The starting design was a 91-residue minibinder that lay with its second and third helices against a mostly helical patch of an anti-sigma factor antagonist from Chloroflexota. All structures and binding effects described here were computed, and none was measured in an experiment.

Target sequence: MMNIDVEHPQSGQVVVRPHGRVDADSAQDLKEKLHEIAQTGAEYVVVDLKSVDFIDSSGLSALVSGLKALRKHGGVLNLSQPQTQALTALRLTMLDRVFPIFLSVEEALNEGDLLKP

Starting design: DDEIKELIEEMEKLKEKLEDEGLDEDDKIEIILEIALIAIAAFYLFSKNGGKKKDAIKVLKLFKKAQNYIVEYFIEEFEEEEEEEEDDDDN

Co-folded model of the target and the binder:
């Protein structure tokens, strides 16, 4: 089972912090967490990748599934602080064009506010 | 050489799985992302160890198809959201 910390800095904001590997054994946990958060009507969700040391196609698919769920309920999903492996995986699959990626959680929360009409 | 062919075979098997009518969208995008990542690994091996140009071209074609799918998936998704928002302004 994957360790995922969840914070609610302000109303409508959620920060999700998965730890370790997001792969075939753990991606479902992240996907389910993001879908739960989408159901609450969260407007700005950040997945902080600071503690993720590996992500594969299963993990990337979980992020895409979470993004779709959030957008269906009017929210957005931003990423923060990817390590080198995760950033490379995002860039090579062109998902860095889909997910806004920030150097800090604070920037990911603030820039998401500016982009939402 | 044999390593690159094995990766191409794996990508072709994944491509065949995309035709399975039991797949949902999450399954399809996961398969597409896997093809993209395997293609990159195969091209890295080609650049490091060499190999047949026909195999490198096949890897690039598979990678291009995977990337096109990703782009088209998100273009379609964003266009559907835009249309729904406009319709919600009625009544």
């Amino acid at each position: 089972m994957m360790n995922i910390d969840v914070e609610h800095p302000q109303s409508g904001q959620v920060v999700v912090r998965p730890h370790g590997r997001v792969d075939a054994d753990s991606a479902q946990d992240l996907k389910e967490k993001l879908h739960e958060i989408a159901q609450t009507g969260a407007e700005y969700v950040v997945v902080d990748l600071k503690s993720v040391d590996f992500i594969d196609s299963s993990g990337l698919s979980a992020l895409v599934s979470g993004l779709k769920a959030l957008r269906k309920h009017g929210g957005v999903l931003n990423l923060s602080q990817p390590q080198t492996q995760a950033l490379t995986a995002l860039r090579l699959t062109m998902l860095d064009r889909v997910f806004p990626i920030f150097l800090s959680v604070e920037e990911a929360l603030n820039e998401g506010d500016l982009l939402k009409p | 050489d044999d390593e690159i062919k094995e990766l191409i075979e794996e990508m072709e098997k994944l491509k065949e799985k995309l035709e399975d009518e039991g797949l949902d969208e999450d399954d399809k995008i996961e398969i597409i992302l896997e093809i993209a990542l395997i293609a990159i690994a195969a091209f890295y091996l080609f650049s490091k160890n060499g190999g047949k140009k026909k195999d490198a071209i096949k890897v690039l074609k598979l990678f291009k198809k995977a990337q096109n799918y990703i782009v088209e998936y998100f273009i379609e998704e964003f266009e559907e959201e835009e249309e729904e928002e406009e319709d919600d302004d009625d009544n």

On the binder's helix 2, L33 sat among target residues S57, L60, S61, T93 and L95, with I29, E30 and L37 on neighbouring turns. From helix 3, F74 rested against the target's V64, L95 and V98, and Q67 hydrogen-bonded to the backbone of target L92. Binder residues E25, D26 and E81 formed salt bridges with the target's K68, K31 and R71, respectively. Each step edited the parent sequence, meaning the best design up to that point.

Step 1 made the mutant E30H, and predicted binding was preserved. The glutamate had lain against the target's S57, S58 and S61 and hydrogen-bonded to S58. Histidine covered the same serines and added hydrogen bonds to S57 and the S58 backbone, but these brought no clear advantage, and the edit was not kept.

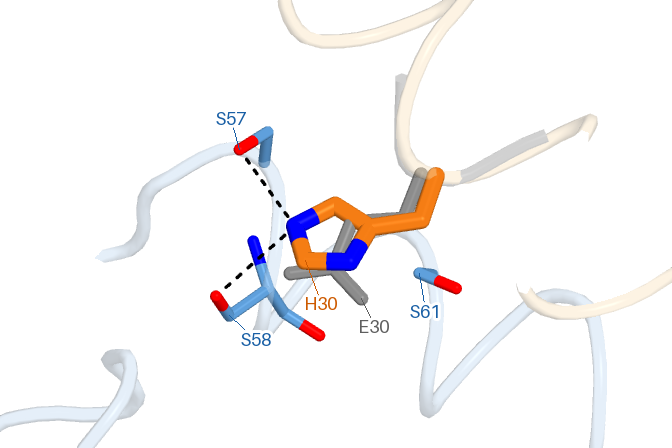
E30H beside target S57, S58 and S61, with the old side chain in gray, the new one in orange and target residues in blue. Throughout, dashed lines are the polar contacts of just the one model drawn; the discussion ignores those that don't recur across predictions.

When the binder took on Q67F in step 2, its modelled engagement with the target stayed about the same. Phenylalanine kept the contact with target M94 but could not hydrogen-bond to the L92 backbone. A nonpolar ring beside the methionine may have offset that loss. The parent sequence kept Q67.

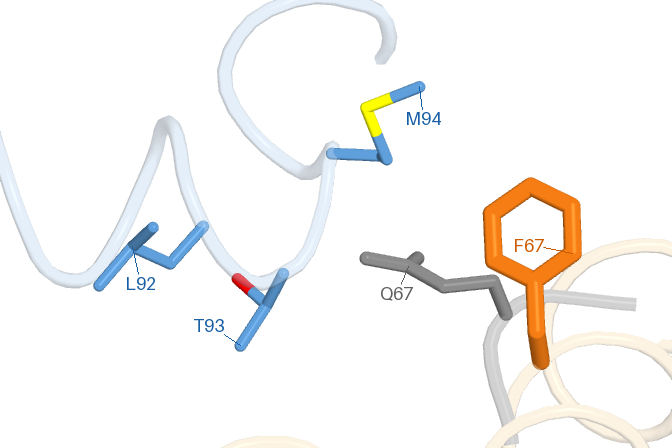
Q67F beside target L92, T93 and M94.

With L33Q in step 3, the binder was predicted to bind far less readily. Leucine had contacted the target's S57, L60, S61, T93 and L95, whereas the variant could not be placed on the target with confidence. A polar amide probably fitted poorly between the target's leucines, and the edit was dropped.

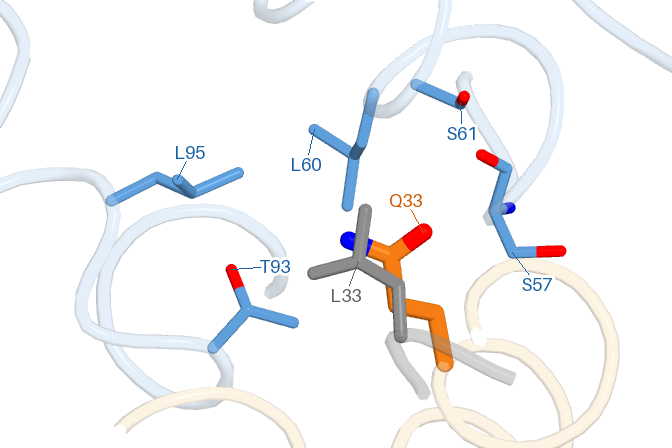
L33Q with target S57, L60, S61, T93 and L95.

Against the parent sequence, I29L in step 4 won on predicted binding. Both side chains touched target V64, and the differences lay elsewhere. Binder D26 took over the salt bridge to target K68 from E25, giving up its own bridge to K31 and a backbone hydrogen bond with S61. Binder L37 and I70 also reached the target's D56 and T93, respectively. Leucine suits a helix better than the β-branched isoleucine and may have let the binder settle differently. I29L was carried forward.

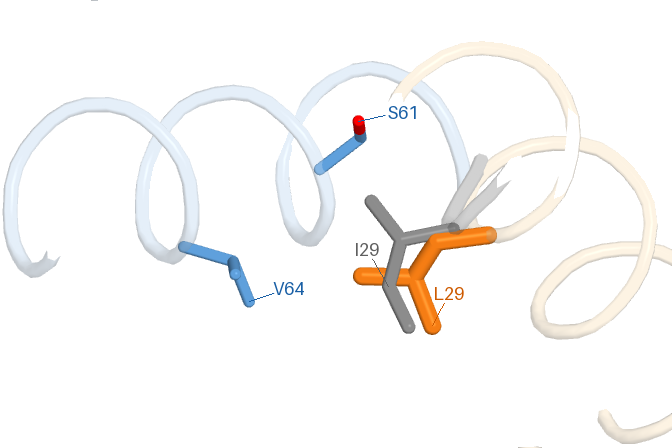
I29L beside target S61 and V64.

Step 5 made the double mutant F74M+E81D, and predicted binding was greatly diminished. Where phenylalanine had spanned the target's V64, L95 and V98, methionine reached only V98. The shorter aspartate kept the salt bridge to target R71 but no longer lay along its side chain. Binder D26 recovered its original polar contacts, while Q67 lost its hydrogen bond to target L92 and I70 left target T93. Uncovering the hydrophobic patch was a plausible cause, although neither edit was tested alone. Both were discarded.

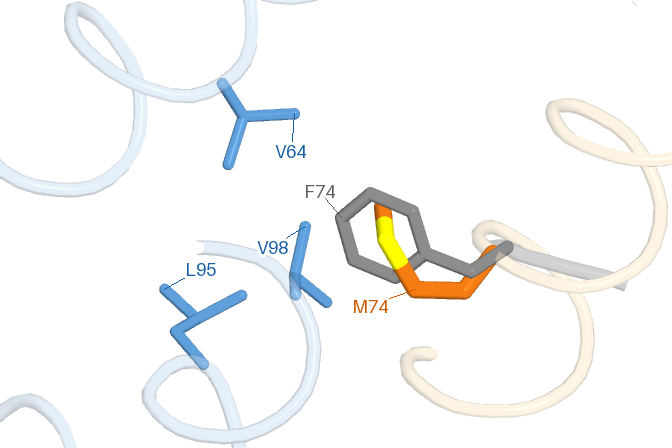
F74M beside target V64, L95 and V98.

When the binder took on E30H in step 6, now alongside L29, its predicted engagement was enhanced. As before, histidine kept the contacts with the target's serines and added hydrogen bonds to S57 and the S58 backbone. Binder F63 came into contact with target L92, while binder L33, V71 and Y73 lost touch with target L95, M94 and V64, respectively. The same edit had tied in step 1, so its value apparently depended on the surrounding sequence. H30 joined the parent sequence.

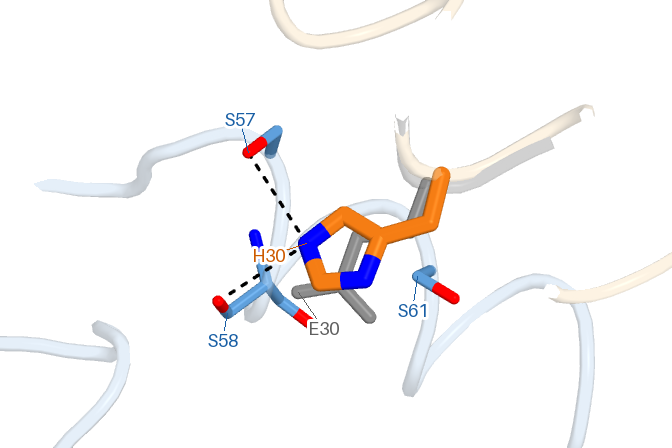
E30H with target S57, S58 and S61.

Carrying F63L in step 7, the binder was expected to bind more readily. Phenylalanine had rested against target L92, which leucine only grazed, and binder V71 regained its contact with target M94. The smaller side chain may have given helix 3 room to settle against this part of the target. The edit was kept.

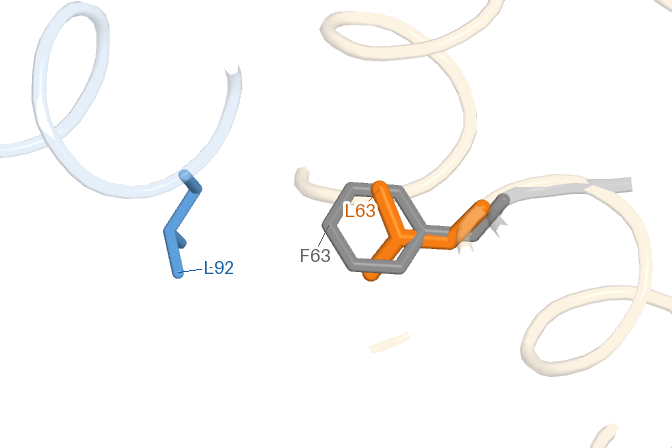
F63L beside target L92.

In step 8, L29S+E81F lost heavily to the parent sequence on predicted binding. L29 had covered target V64 and E81 had paired with target R71, but the variant had no reliable bound arrangement from which to read new contacts. Serine offered little nonpolar surface and phenylalanine no negative charge, so either or both could have been responsible. Neither was retained.

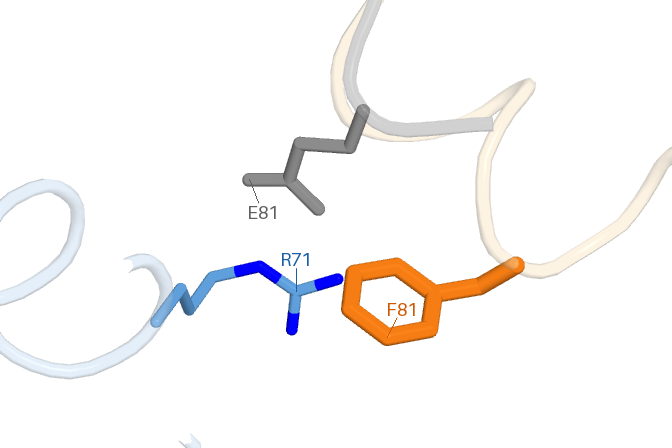
E81F near target R71, with the variant laid onto the earlier design's pose.

The E86D mutant of step 9 left predicted binding essentially unchanged. Neither acid made a lasting contact with the target from this position near the end of helix 3, and the charge was the same. The parent sequence stayed as it was.

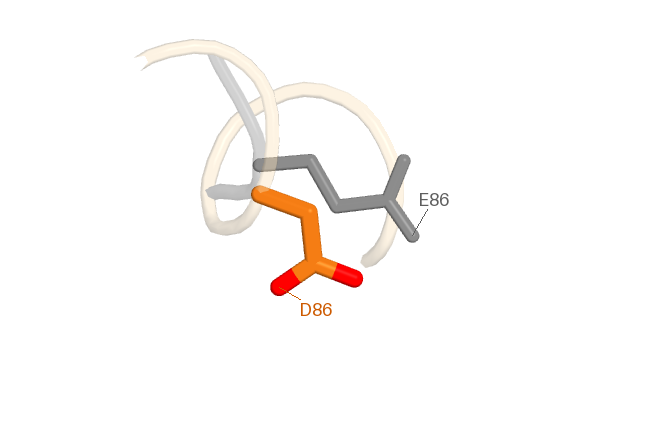
E86D, with no target residue close enough to be drawn.

When the binder took on E77T in step 10, its computed engagement was preserved. Glutamate had lain against target K68 and formed a salt bridge with it, while threonine scarcely reached the lysine. That bridge therefore seemed dispensable, as exposed charge pairs often are. With nothing gained, E77 remained.

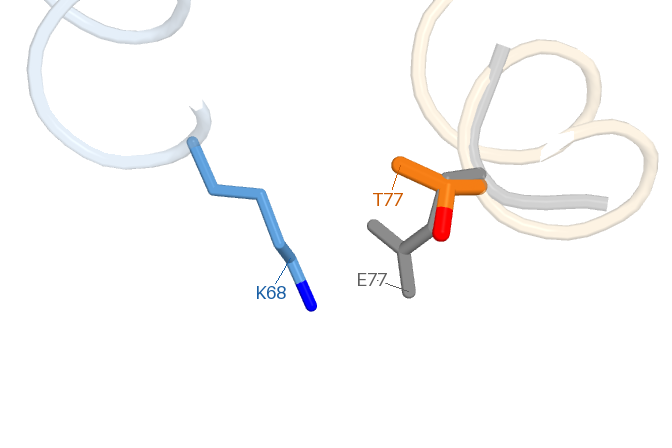
E77T beside target K68.

With H30A in step 11, the binder was predicted to bind much less readily. Histidine's contacts across the target's S57, S58 and S61 shrank to a backbone hydrogen bond with S57. Binder L37 also came away from target D56 and S57, and binder D26 swung from target K68 back to K31, S61 and S65. Alanine was probably too small to cover the serines, and its side chain could not hydrogen-bond to them. The edit was rejected.

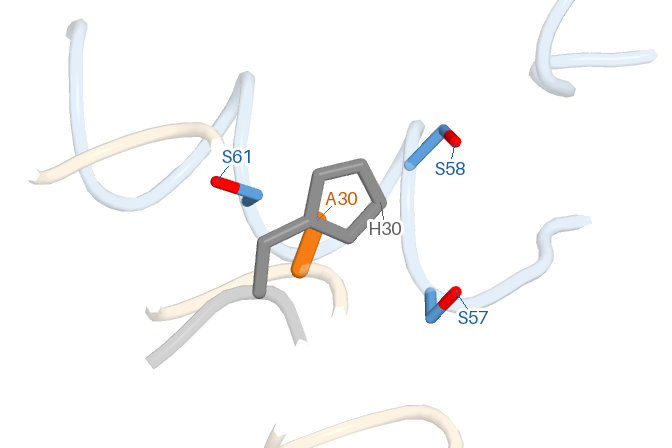
H30A beside target S57, S58 and S61.

Against the parent sequence, D26E in step 12 tied on predicted binding. Aspartate had paired with target K68, whereas the longer glutamate paired with K31 and hydrogen-bonded to S65. One lysine appeared to serve about as well as the other, and the parent sequence kept D26.

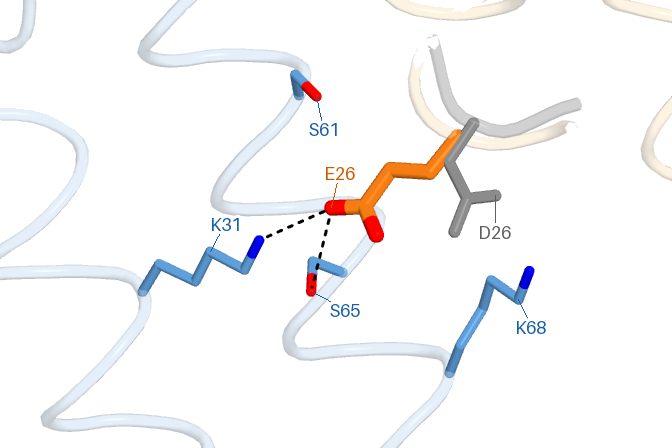
D26E with target K31, S61, S65 and K68.

Step 13 made the mutant E77G, and modelled binding fell sharply. Glycine lost the contact with target K68, and the salt bridge between binder E81 and target R71 disappeared too. Since threonine had given up the K68 bridge at no clear cost, the likelier explanation was that flexible glycine loosened this stretch of helix 3. The edit was not kept.

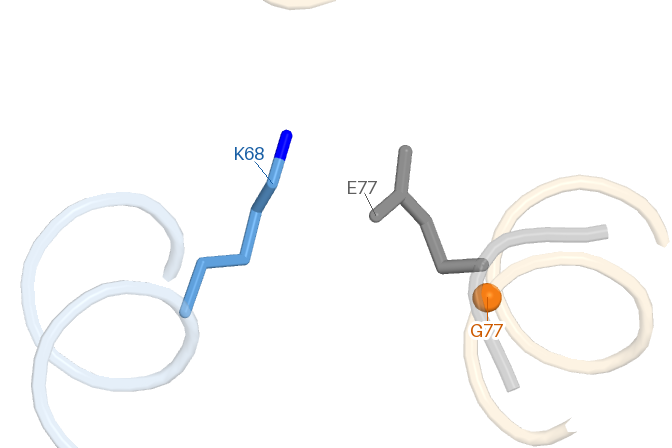
E77G beside target K68.

When the binder took on V71F+F78Y in step 14, its predicted engagement was impaired. Valine had fitted against target M94, which the larger phenylalanine only brushed. Tyrosine lay against target R71 as F78 had. The contacts hinted at a poorer fit beside M94, but the two effects could not be separated, and both edits were dropped.

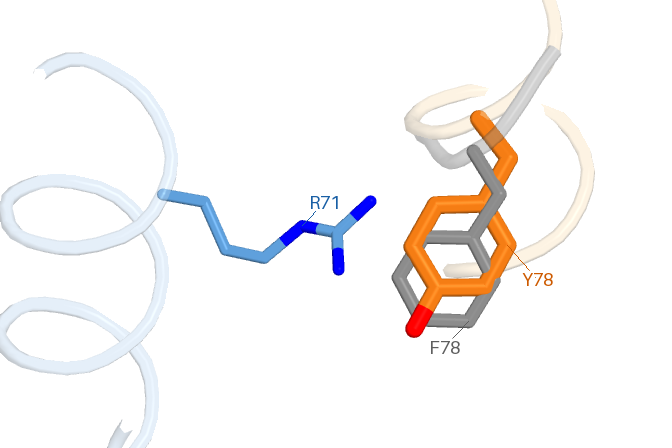
F78Y beside target R71.

Given L33Q in step 15, the binder was expected to bind far less readily. In this parent sequence, leucine contacted the target's S57, L60, S61 and T93, and glutamine again left the binder without a dependable placement. The edits gathered since step 3 had evidently not made this position tolerant of a polar amide. L33 stayed.

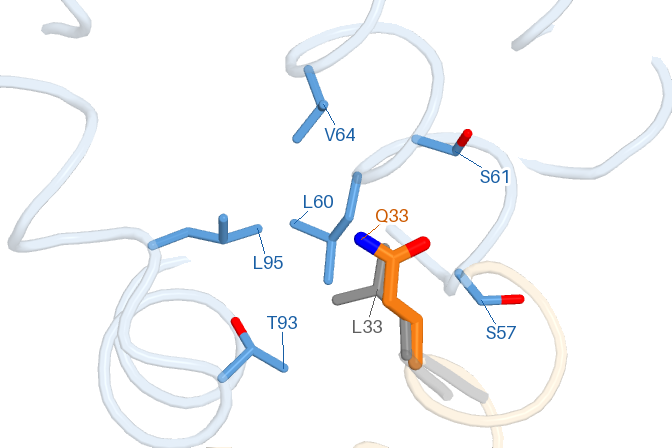
L33Q with target S57, L60, S61, V64, T93 and L95.

In step 16, I40G+E86D beat the parent sequence on predicted binding. Isoleucine had leaned on target L92, which glycine hardly reached, and position 86 still had no stable contact. Along helix 2, L33 regained target L95, A36 met target T93, and L37 reached target L92. E86D alone had tied in step 9, so I40G was the probable source of the gain. Removing bulk may have let the helix lie closer, outweighing glycine's usual cost to helix stability. Both edits were carried forward.

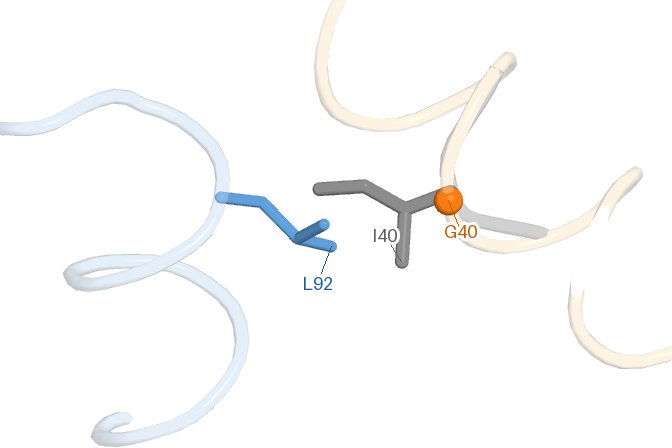
I40G beside target L92.

The L37P mutant of step 17 had diminished predicted binding. Leucine had touched the target's D56, S57, L60, A89, L92 and T93, of which proline kept only T93, and binder E34 lost contact with target S57. Proline was shorter and, lacking a backbone amide hydrogen, may also have distorted helix 2. The edit was discarded.

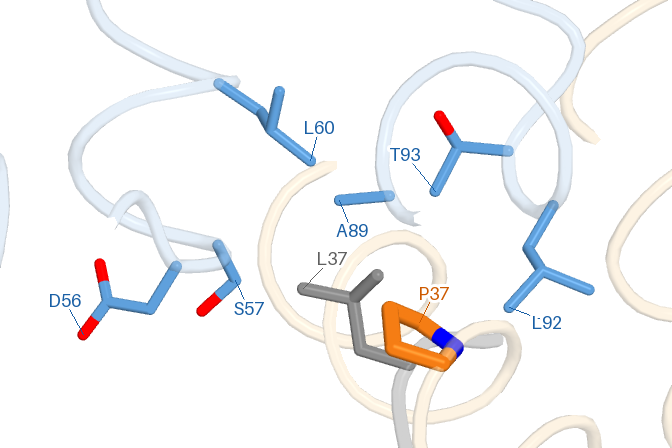
L37P with target D56, S57, L60, A89, L92 and T93.

When the binder took on H30E in step 18, its modelled engagement was about the same. Glutamate still covered the target's S57, S58 and S61 and hydrogen-bonded to S58. The bonds to S57 and the S58 backbone were lost, as was binder E34's contact with S57. As in step 1, histidine's extra bonds made no clear difference, and the parent sequence kept H30.

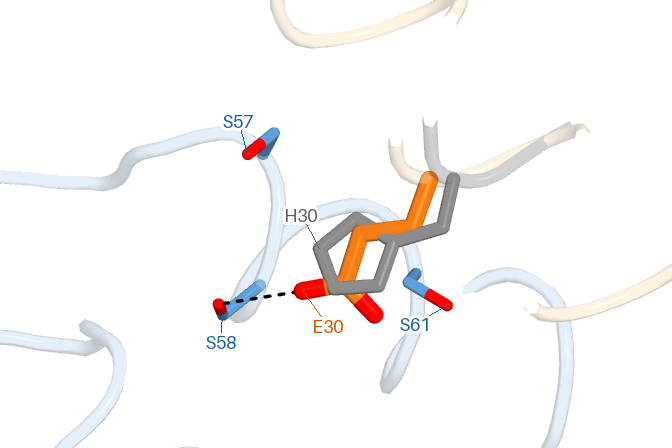
H30E beside target S57, S58 and S61.

The best design overall came from step 16 and carried I29L+E30H+I40G+F63L+E86D. It was predicted to bind far better than the starting design, with a confidently modelled interface.

Final design: DDEIKELIEEMEKLKEKLEDEGLDEDDKLHIILEIALIAGAAFYLFSKNGGKKKDAIKVLKLLKKAQNYIVEYFIEEFEEEEEEEDDDDDN

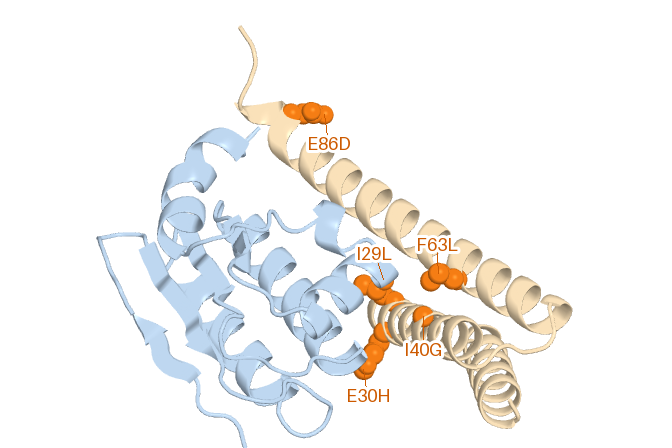
The whole final complex, with the target in pale blue, the binder in pale orange and the side chains that differ from the start as orange spheres.

Overall, the predictions favored a row of leucines on the binder's helix 2: L29 against target V64, L33 beside target L60 and L95, and L37 reaching from target D56 across to T93. Binder position 30 did best with a side chain able to cover and hydrogen-bond to the target's serine cluster, with histidine matching or beating glutamate and alanine falling far behind. On helix 3, the favored designs kept aromatic F74 over target V64, L95 and V98, compact V71 beside target M94, and F78 and E81 against target R71, although these positions were only tested in paired edits. Near target L92, smaller side chains were favored at binder position 63 and probably at 40.

The predictions tolerated either acid at binder positions 26 and 86, phenylalanine at 67 and threonine at 77, so not every salt bridge or hydrogen bond needed preserving. They argued against a polar amide at 33, proline at 37 and glycine at 77, and against paired edits that took nonpolar cover away from the target's V64.